# Nanobody mutations against proprotein convertase P

The target was proprotein convertase P from *Mycolicibacterium brisbanense*, possibly a single domain of it: MRFMCHCRELVSTNATPAPETFSVIGTADEEESLESWAHAAAEYVTAVRNGHRDSWMAQHFSHLPDASDSEVLSDLLTKYLLPHQRLDIICPACGRLWRQDAPGGSAHRSFLPEG

The starting nanobody, numbered sequentially along the chain: QVQLVESGGGLVQAGGSLRLSCAASGRLSRDSAIGWFRQAPGKEREIVGAIEIFNGFKYYADSVRGRVTISRDYAQNTVYLQMNSLKPEDTAVYYCAAAEDFDLDNPHYPSEYDYWGQGTQVTVSS

Structure prediction before any mutation:
Amino acid sequence: MRFMCHCRELVSTNATPAPETFSVIGTADEEESLESWAHAAAEYVTAVRNGHRDSWMAQHFSHLPDASDSEVLSDLLTKYLLPHQRLDIICPACGRLWRQDAPGGSAHRSFLPEG
Amino acid sequence: QVQLVESGGGLVQAGGSLRLSCAASGRLSRDSAIGWFRQAPGKEREIVGAIEIFNGFKYYADSVRGRVTISRDYAQNTVYLQMNSLKPEDTAVYYCAAAEDFDLDNPHYPSEYDYWGQGTQVTVSS
């Protein structure tokens, strides 16, 4: 994705080198996300161990039935993190911090260090 | 290469609701976005809204203010457009489109989108 900084730099996550970016999550939300992921991951592992992987994939992951265990667990982690995380980006030209206002929010705002 | 398939279109009475789905083939990148566009007969294709897949940045056109919601199912690689309080003016072919490098400043231009679905018809009767 890309946007114009106040300093007129085009900030792009696809740039080479990429700007400094951070995925930010509140600690209470992080704990909730990890617990939800661990529960879902344990259900997947149980299904695999009991020979029920195909039925689990049909019910919970039908779009990618051939996904590896690593892909399933990674996509489950993403499912439980994305609702709670926001993006911070440092403009590579002026050092301005751009912060997404809320998880899944359409707005972002910039900050400068206090002098 | 990404292929997009819309579904959920149909005939609905004014005041009703529809949920459109956009299923993507293959993996979308972390910088990808899905935009929903519509085209009424004799009109230009116009944005309805867009969502950046990984961070959830959203855009909604003013013409649909408060009546639409975009959501994603990351595990099923699907984006939804929920439309409520439908009006006859919402009658159009609805398209989903994918941008590999989403422009947060200009999400409404069709030229920013690299892949397009074939469209699904929505008809709102009075």

All structures and binding outcomes here came from computation, and none was measured.

## N55A/D101A

With the starting design as the template, N55A/D101A was predicted to bind more weakly. In CDR2, N55 had rested against target L87 and hydrogen-bonded through its backbone to target Q100. In CDR3, D101 had formed a salt bridge with target R2 and hydrogen bonds to M1, R2 and N14. Alanine supplies no charge or polar side chain, which probably mattered, but the variant could not be placed reliably.

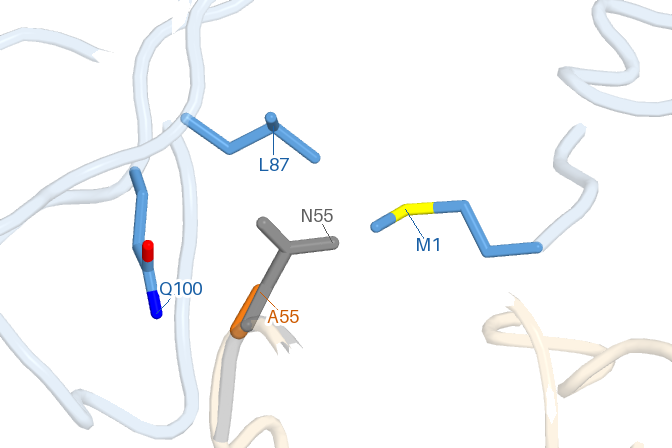
N55A near target M1, L87 and Q100, with the old side chain gray, the new one orange and target residues blue. The close-ups each come from a single predicted structure, whose polar contacts are dashed; the discussion ignores those that don't recur across predictions.

## D31N/F57S/E100D

Predicted affinity fell sharply for D31N/F57S/E100D, and the binding mode became uncertain. F57 in CDR2 had nestled among target M1, L87, Q100, S106 and H108, a surface serine is too small to cover. D31 in CDR1 had hydrogen-bonded to target M1 and T13, while binder E100 only grazed N14. Losing the ring was a plausible cause, though untested alone.

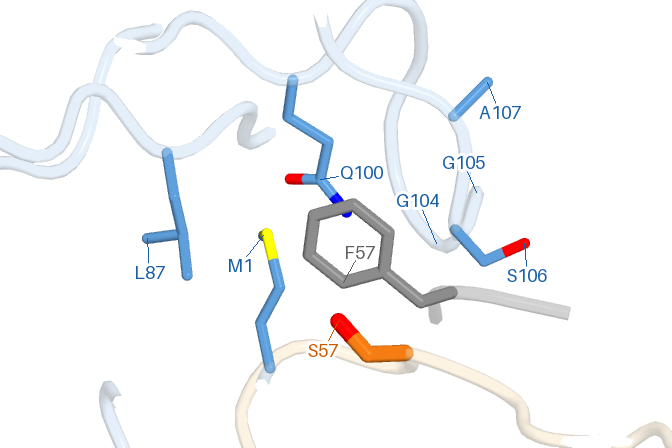
F57S beside target M1, L87, Q100 and S106.

## F57H/K58H

F57H/K58H ranked far lower and gave no dependable complex. Histidine kept a ring at 57, but a smaller, more polar one that may suit target M1 and L87 poorly. Its neighbor K58 had only brushed the target's G104–S106 loop.

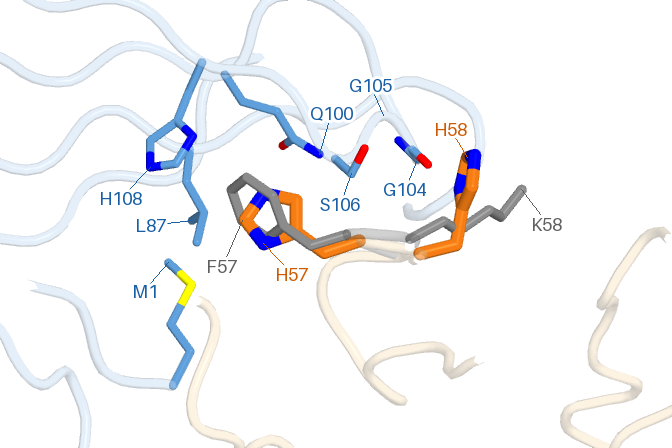
F57H/K58H near target M1, L87 and the G104–S106 loop.

## R27T/K58Y

Predicted binding was greatly reduced by R27T/K58Y. R27 in CDR1 had formed salt bridges with target E71 and D75, which a short, neutral threonine cannot replace. Tyrosine also put a bulky ring beside the target's G104–S106 loop. Without a trustworthy model, either could have been responsible.

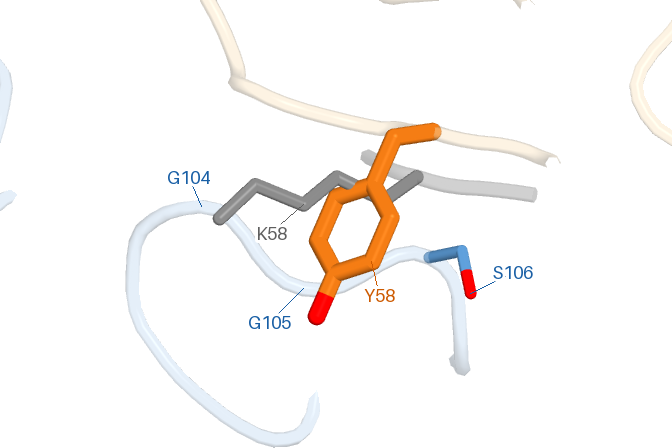
K58Y beside target G104, G105 and S106.

## F57L/F102Y

F57L/F102Y was far inferior by the score, with no settled placement. Leucine kept position 57 hydrophobic but gave up the flat aromatic face. F102 in CDR3 had lain against target M1 and paired its backbone with R2, and tyrosine added only a hydroxyl. That made F57L the likelier cause.

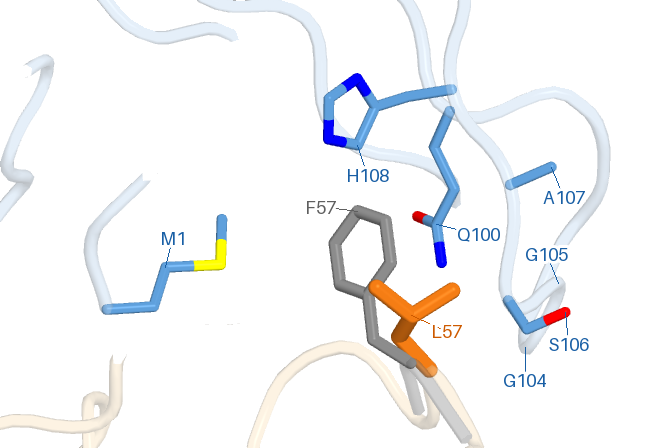
F57L near target M1, Q100, S106 and H108, with the variant laid onto the earlier design's pose.

## R27G/F102M/D103E

R27G/F102M/D103E was predicted to bind much more weakly, and its orientation was unresolved. It removed R27's charge near target E71 and D75, replaced the ring against target M1, and lengthened the CDR3 acid that had paired with target R2. Any of these might have loosened the fit.

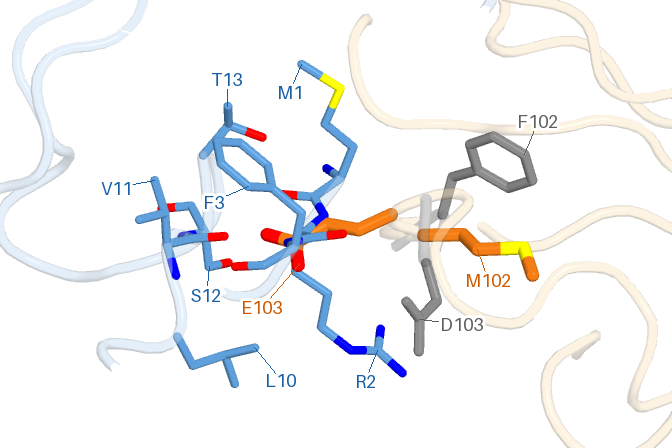
D103E and F102M near target M1, R2 and F3, with the variant laid onto the earlier design's pose.

## F54I/N55Y

Predicted affinity rose with F54I/N55Y, which became the template. I54 retained just a light touch on target L82, where F54 had sat firmly. Y55 kept the contacts with target L87 and Q100, spread onto M1, S23 and R86, and added hydrogen bonds to S23 and the G104 backbone. Binder K58 and framework Q76 also gained hydrogen bonds, to target S106 and H60 respectively. Tyrosine's broad ring and polar tip probably suited this mixed surface, although the two mutations were not separated.

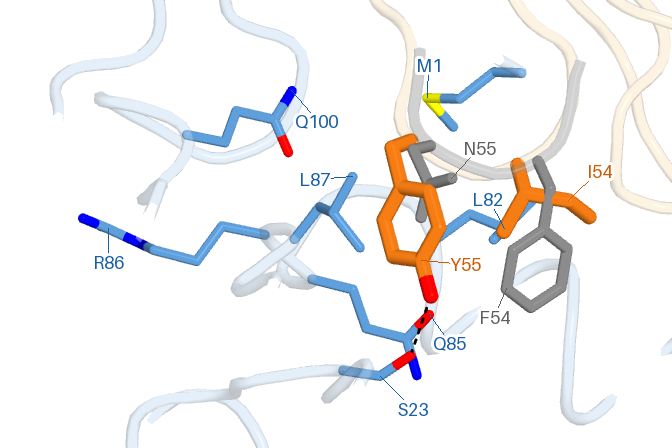
N55Y and F54I among target M1, S23, L82, R86 and L87.

## Y55S/D105N

Y55S/D105N ranked lower than the new template. S55 held only target L87 and Q100, much as the original asparagine had. N105 in CDR3 preserved the aspartate's contact with target F3 and its hydrogen bond to the M4 backbone. The loss therefore seemed to come from position 55, and new framework contacts with target K79 and L82 did not offset it.

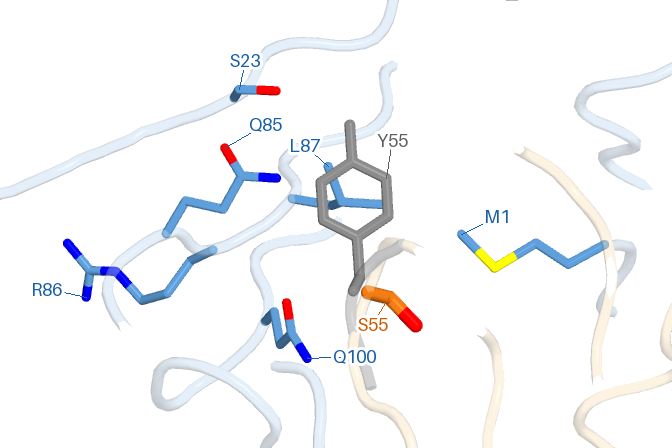
Y55S near target M1, S23, R86 and L87.

## S29P/E52Q

Predicted binding was essentially unchanged by S29P/E52Q, so the template stayed. Position 29 in CDR1 had no lasting target contact as either residue. Q52 in CDR2 leaned on target M1 as E52 had, suggesting that the charge was dispensable. Binder Y55 lost some contact with target S23 and G104, while framework Y74 reached target K79.

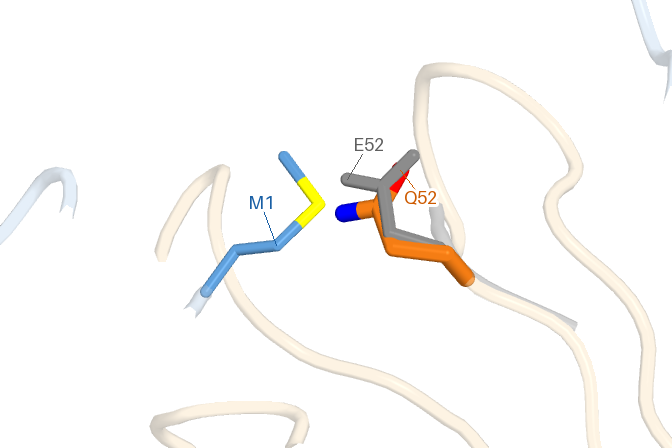
E52Q beside target M1.

## E52Q/F102Y

E52Q/F102Y also ranked level with the template and was not kept. Q52 again touched target M1. Y102 lost its packing against M1 but kept the backbone hydrogen bond with target R2. Its tolerance here supported leucine as the problem in F57L/F102Y.

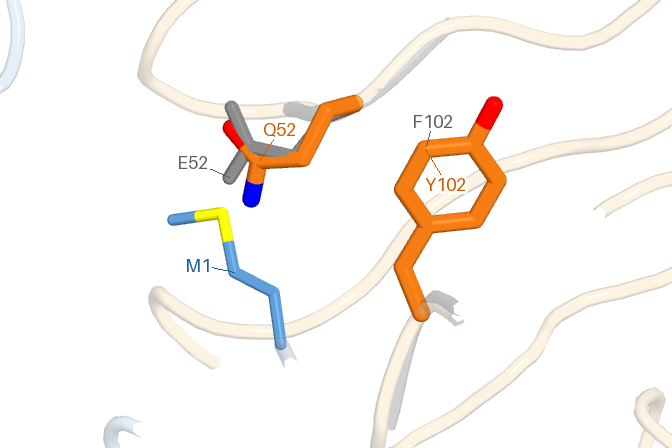
F102Y and E52Q around target M1.

## R30W/D31F/D101E

Predicted affinity dropped steeply for R30W/D31F/D101E, leaving no credible arrangement. R30 in CDR1 had merely skimmed target S23, but phenylalanine could not reproduce D31's side-chain hydrogen bonds near the target's N-terminus. Glutamate kept the charge at 101, yet its extra carbon may have misaligned the bonds to target M1, R2 and N14.

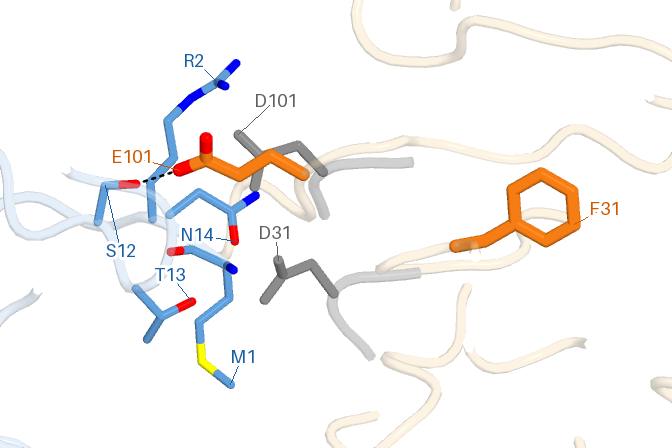
D101E and D31F near target M1, R2, T13 and N14.

## S29P/F57Y/F102Y

S29P/F57Y/F102Y was predicted to bind more tightly and became the template. P29 stayed clear of the target, Y57 met the same target residues as F57 (M1, L87, Q100, S106 and H108), and Y102 kept its contacts with M1 and R2. These contacts did not explain the gain. S29P and F102Y had each appeared in neutral variants, which hinted at F57Y, but a combined effect remained possible.

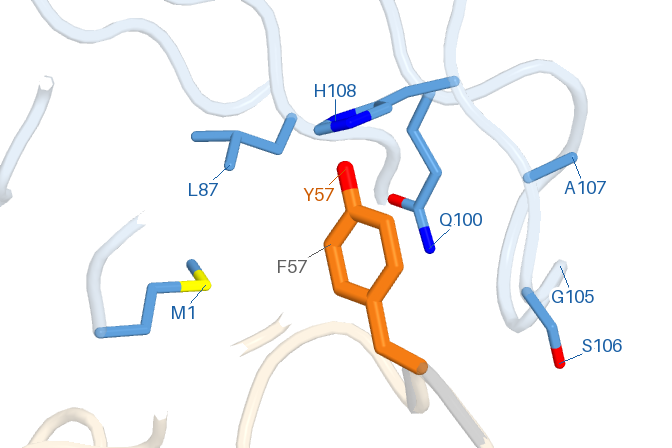
F57Y among target M1, L87, Q100, S106 and H108.

## K58Q/D103K

K58Q/D103K was much inferior by the score, and the nanobody shifted on the target. Q58 kept the backbone hydrogen bond to target S106 but lost lysine's bond to G104. K103 gave up the salt bridge with target R2 and lay against N14 instead, plausibly because the two positive charges repelled. Binder D31, Y55 and Q76 also lost contacts.

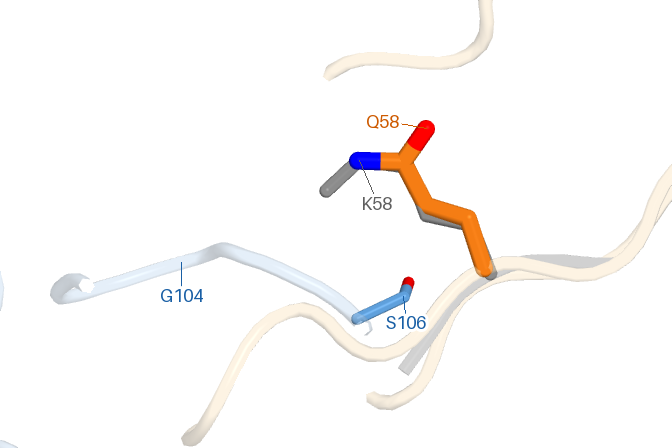
K58Q near target G104 and S106, with the old binder laid onto the new pose.

## G26I/Y57R/D101K

G26I/Y57R/D101K ranked far lower, with no convincing bound structure. G26 in CDR1 had been at the fringe, by target H63. Arginine replaced the ring against target M1 and L87 with a flexible, charged chain, and lysine reversed the charge facing target R2. Both were likely liabilities.

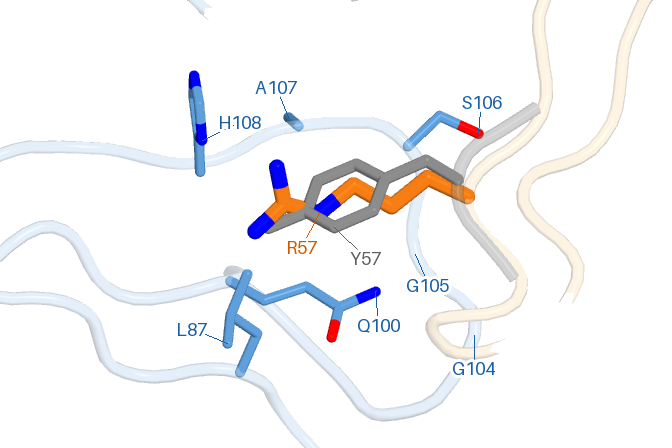
Y57R near target L87, Q100, S106 and H108, with the variant laid onto the earlier design's pose.

## K58R/D101I

Predicted binding was heavily reduced by K58R/D101I, and the complex was poorly defined. Arginine conserved the charge next to target G104, whereas isoleucine could neither pair with target R2 nor accept hydrogen bonds through its side chain. D101I was the stronger suspect, though every variant altering K58 had fared badly.

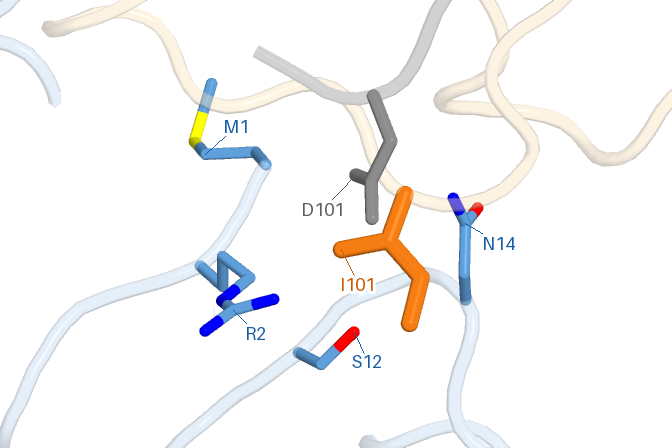
D101I near target M1, R2, S12 and N14.

## Y57S/D101R/Y102I

Y57S/D101R/Y102I was predicted to bind far more weakly and could not be positioned with confidence. It stripped away two rings that had flanked target M1 and set an arginine opposite target R2. Lost packing and charge repulsion could both have contributed.

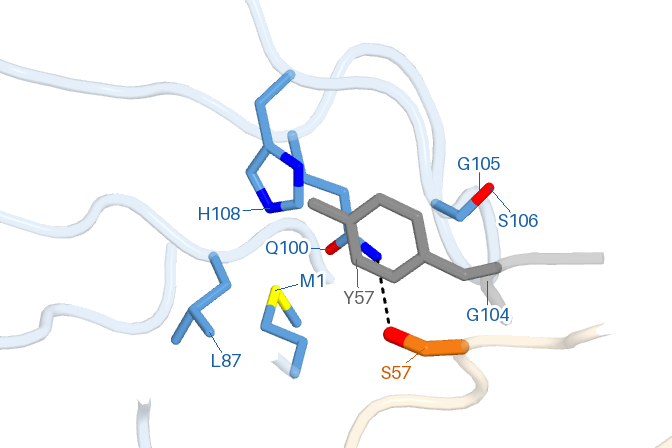
Y57S beside target M1, L87, Q100 and H108.

## G26S/I53V/Y55W

Predicted affinity held about steady with G26S/I53V/Y55W, which was not adopted. S26 and V53 (CDR2) lost marginal contacts with target H63 and L82. W55 covered target S23, Q85, R86 and L87 and kept the backbone bond to Q100, but lacked tyrosine's M1 contact and hydrogen bonds to S23 and G104. Binder Y57 also slipped off L87, and binder L104 off M1. The larger ring may have compensated.

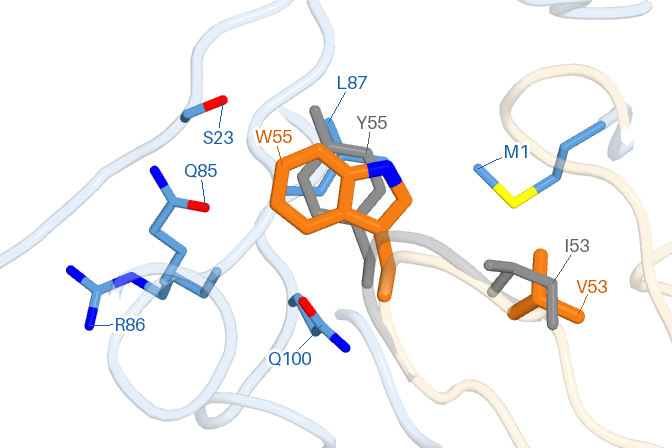
Y55W and I53V near target S23, Q85, R86 and L87.

## The resulting design

The best design overall carried S29P/F54I/N55Y/F57Y/F102Y. It ranked far higher than the start, with a moderately confident predicted interface.

Its sequence was: QVQLVESGGGLVQAGGSLRLSCAASGRLPRDSAIGWFRQAPGKEREIVGAIEIIYGYKYYADSVRGRVTISRDYAQNTVYLQMNSLKPEDTAVYYCAAAEDYDLDNPHYPSEYDYWGQGTQVTVSS

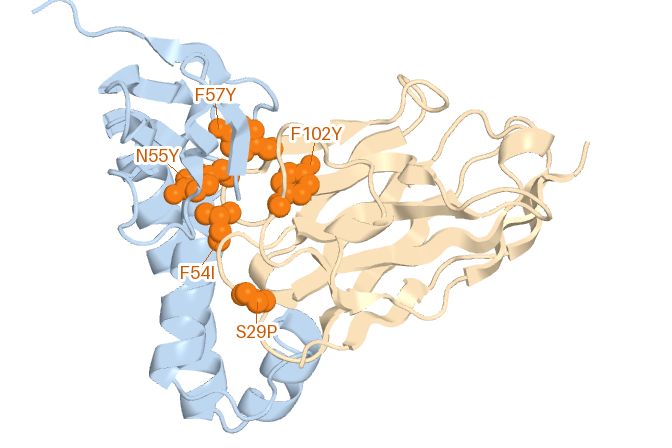
The whole final complex, with the target pale blue, the binder pale orange and side chains that differ from the start as orange spheres.

## What this target wants from a binder

The predictions favored two aromatics in CDR2. Position 55 did best with tyrosine or tryptophan across target S23, R86 and L87. Position 57 tolerated only phenylalanine or tyrosine, among the residues tried, against target M1, L87 and H108.

In CDR3, they favored short acids at 101 and 103, which joined E112 around target R2, and an aromatic at 102. The backbone of binder 102 and 104 paired with R2, while L104 and D105 lay against target F3.

They also favored keeping R27 opposite target D75, D31 by target T13, and K58 by the target's G104–S106 loop. Framework residues 74–77 contacted target Q59–H63 and the D75–L82 helix, but were never mutated. Binder positions 29 and 52 looked permissive.

The changes to avoid, by these predictions, were shrinking 55, putting a small, aliphatic or basic residue at 57, replacing D101, and placing positive charge near target R2. Every variant combined mutations, so these preferences remain inferences.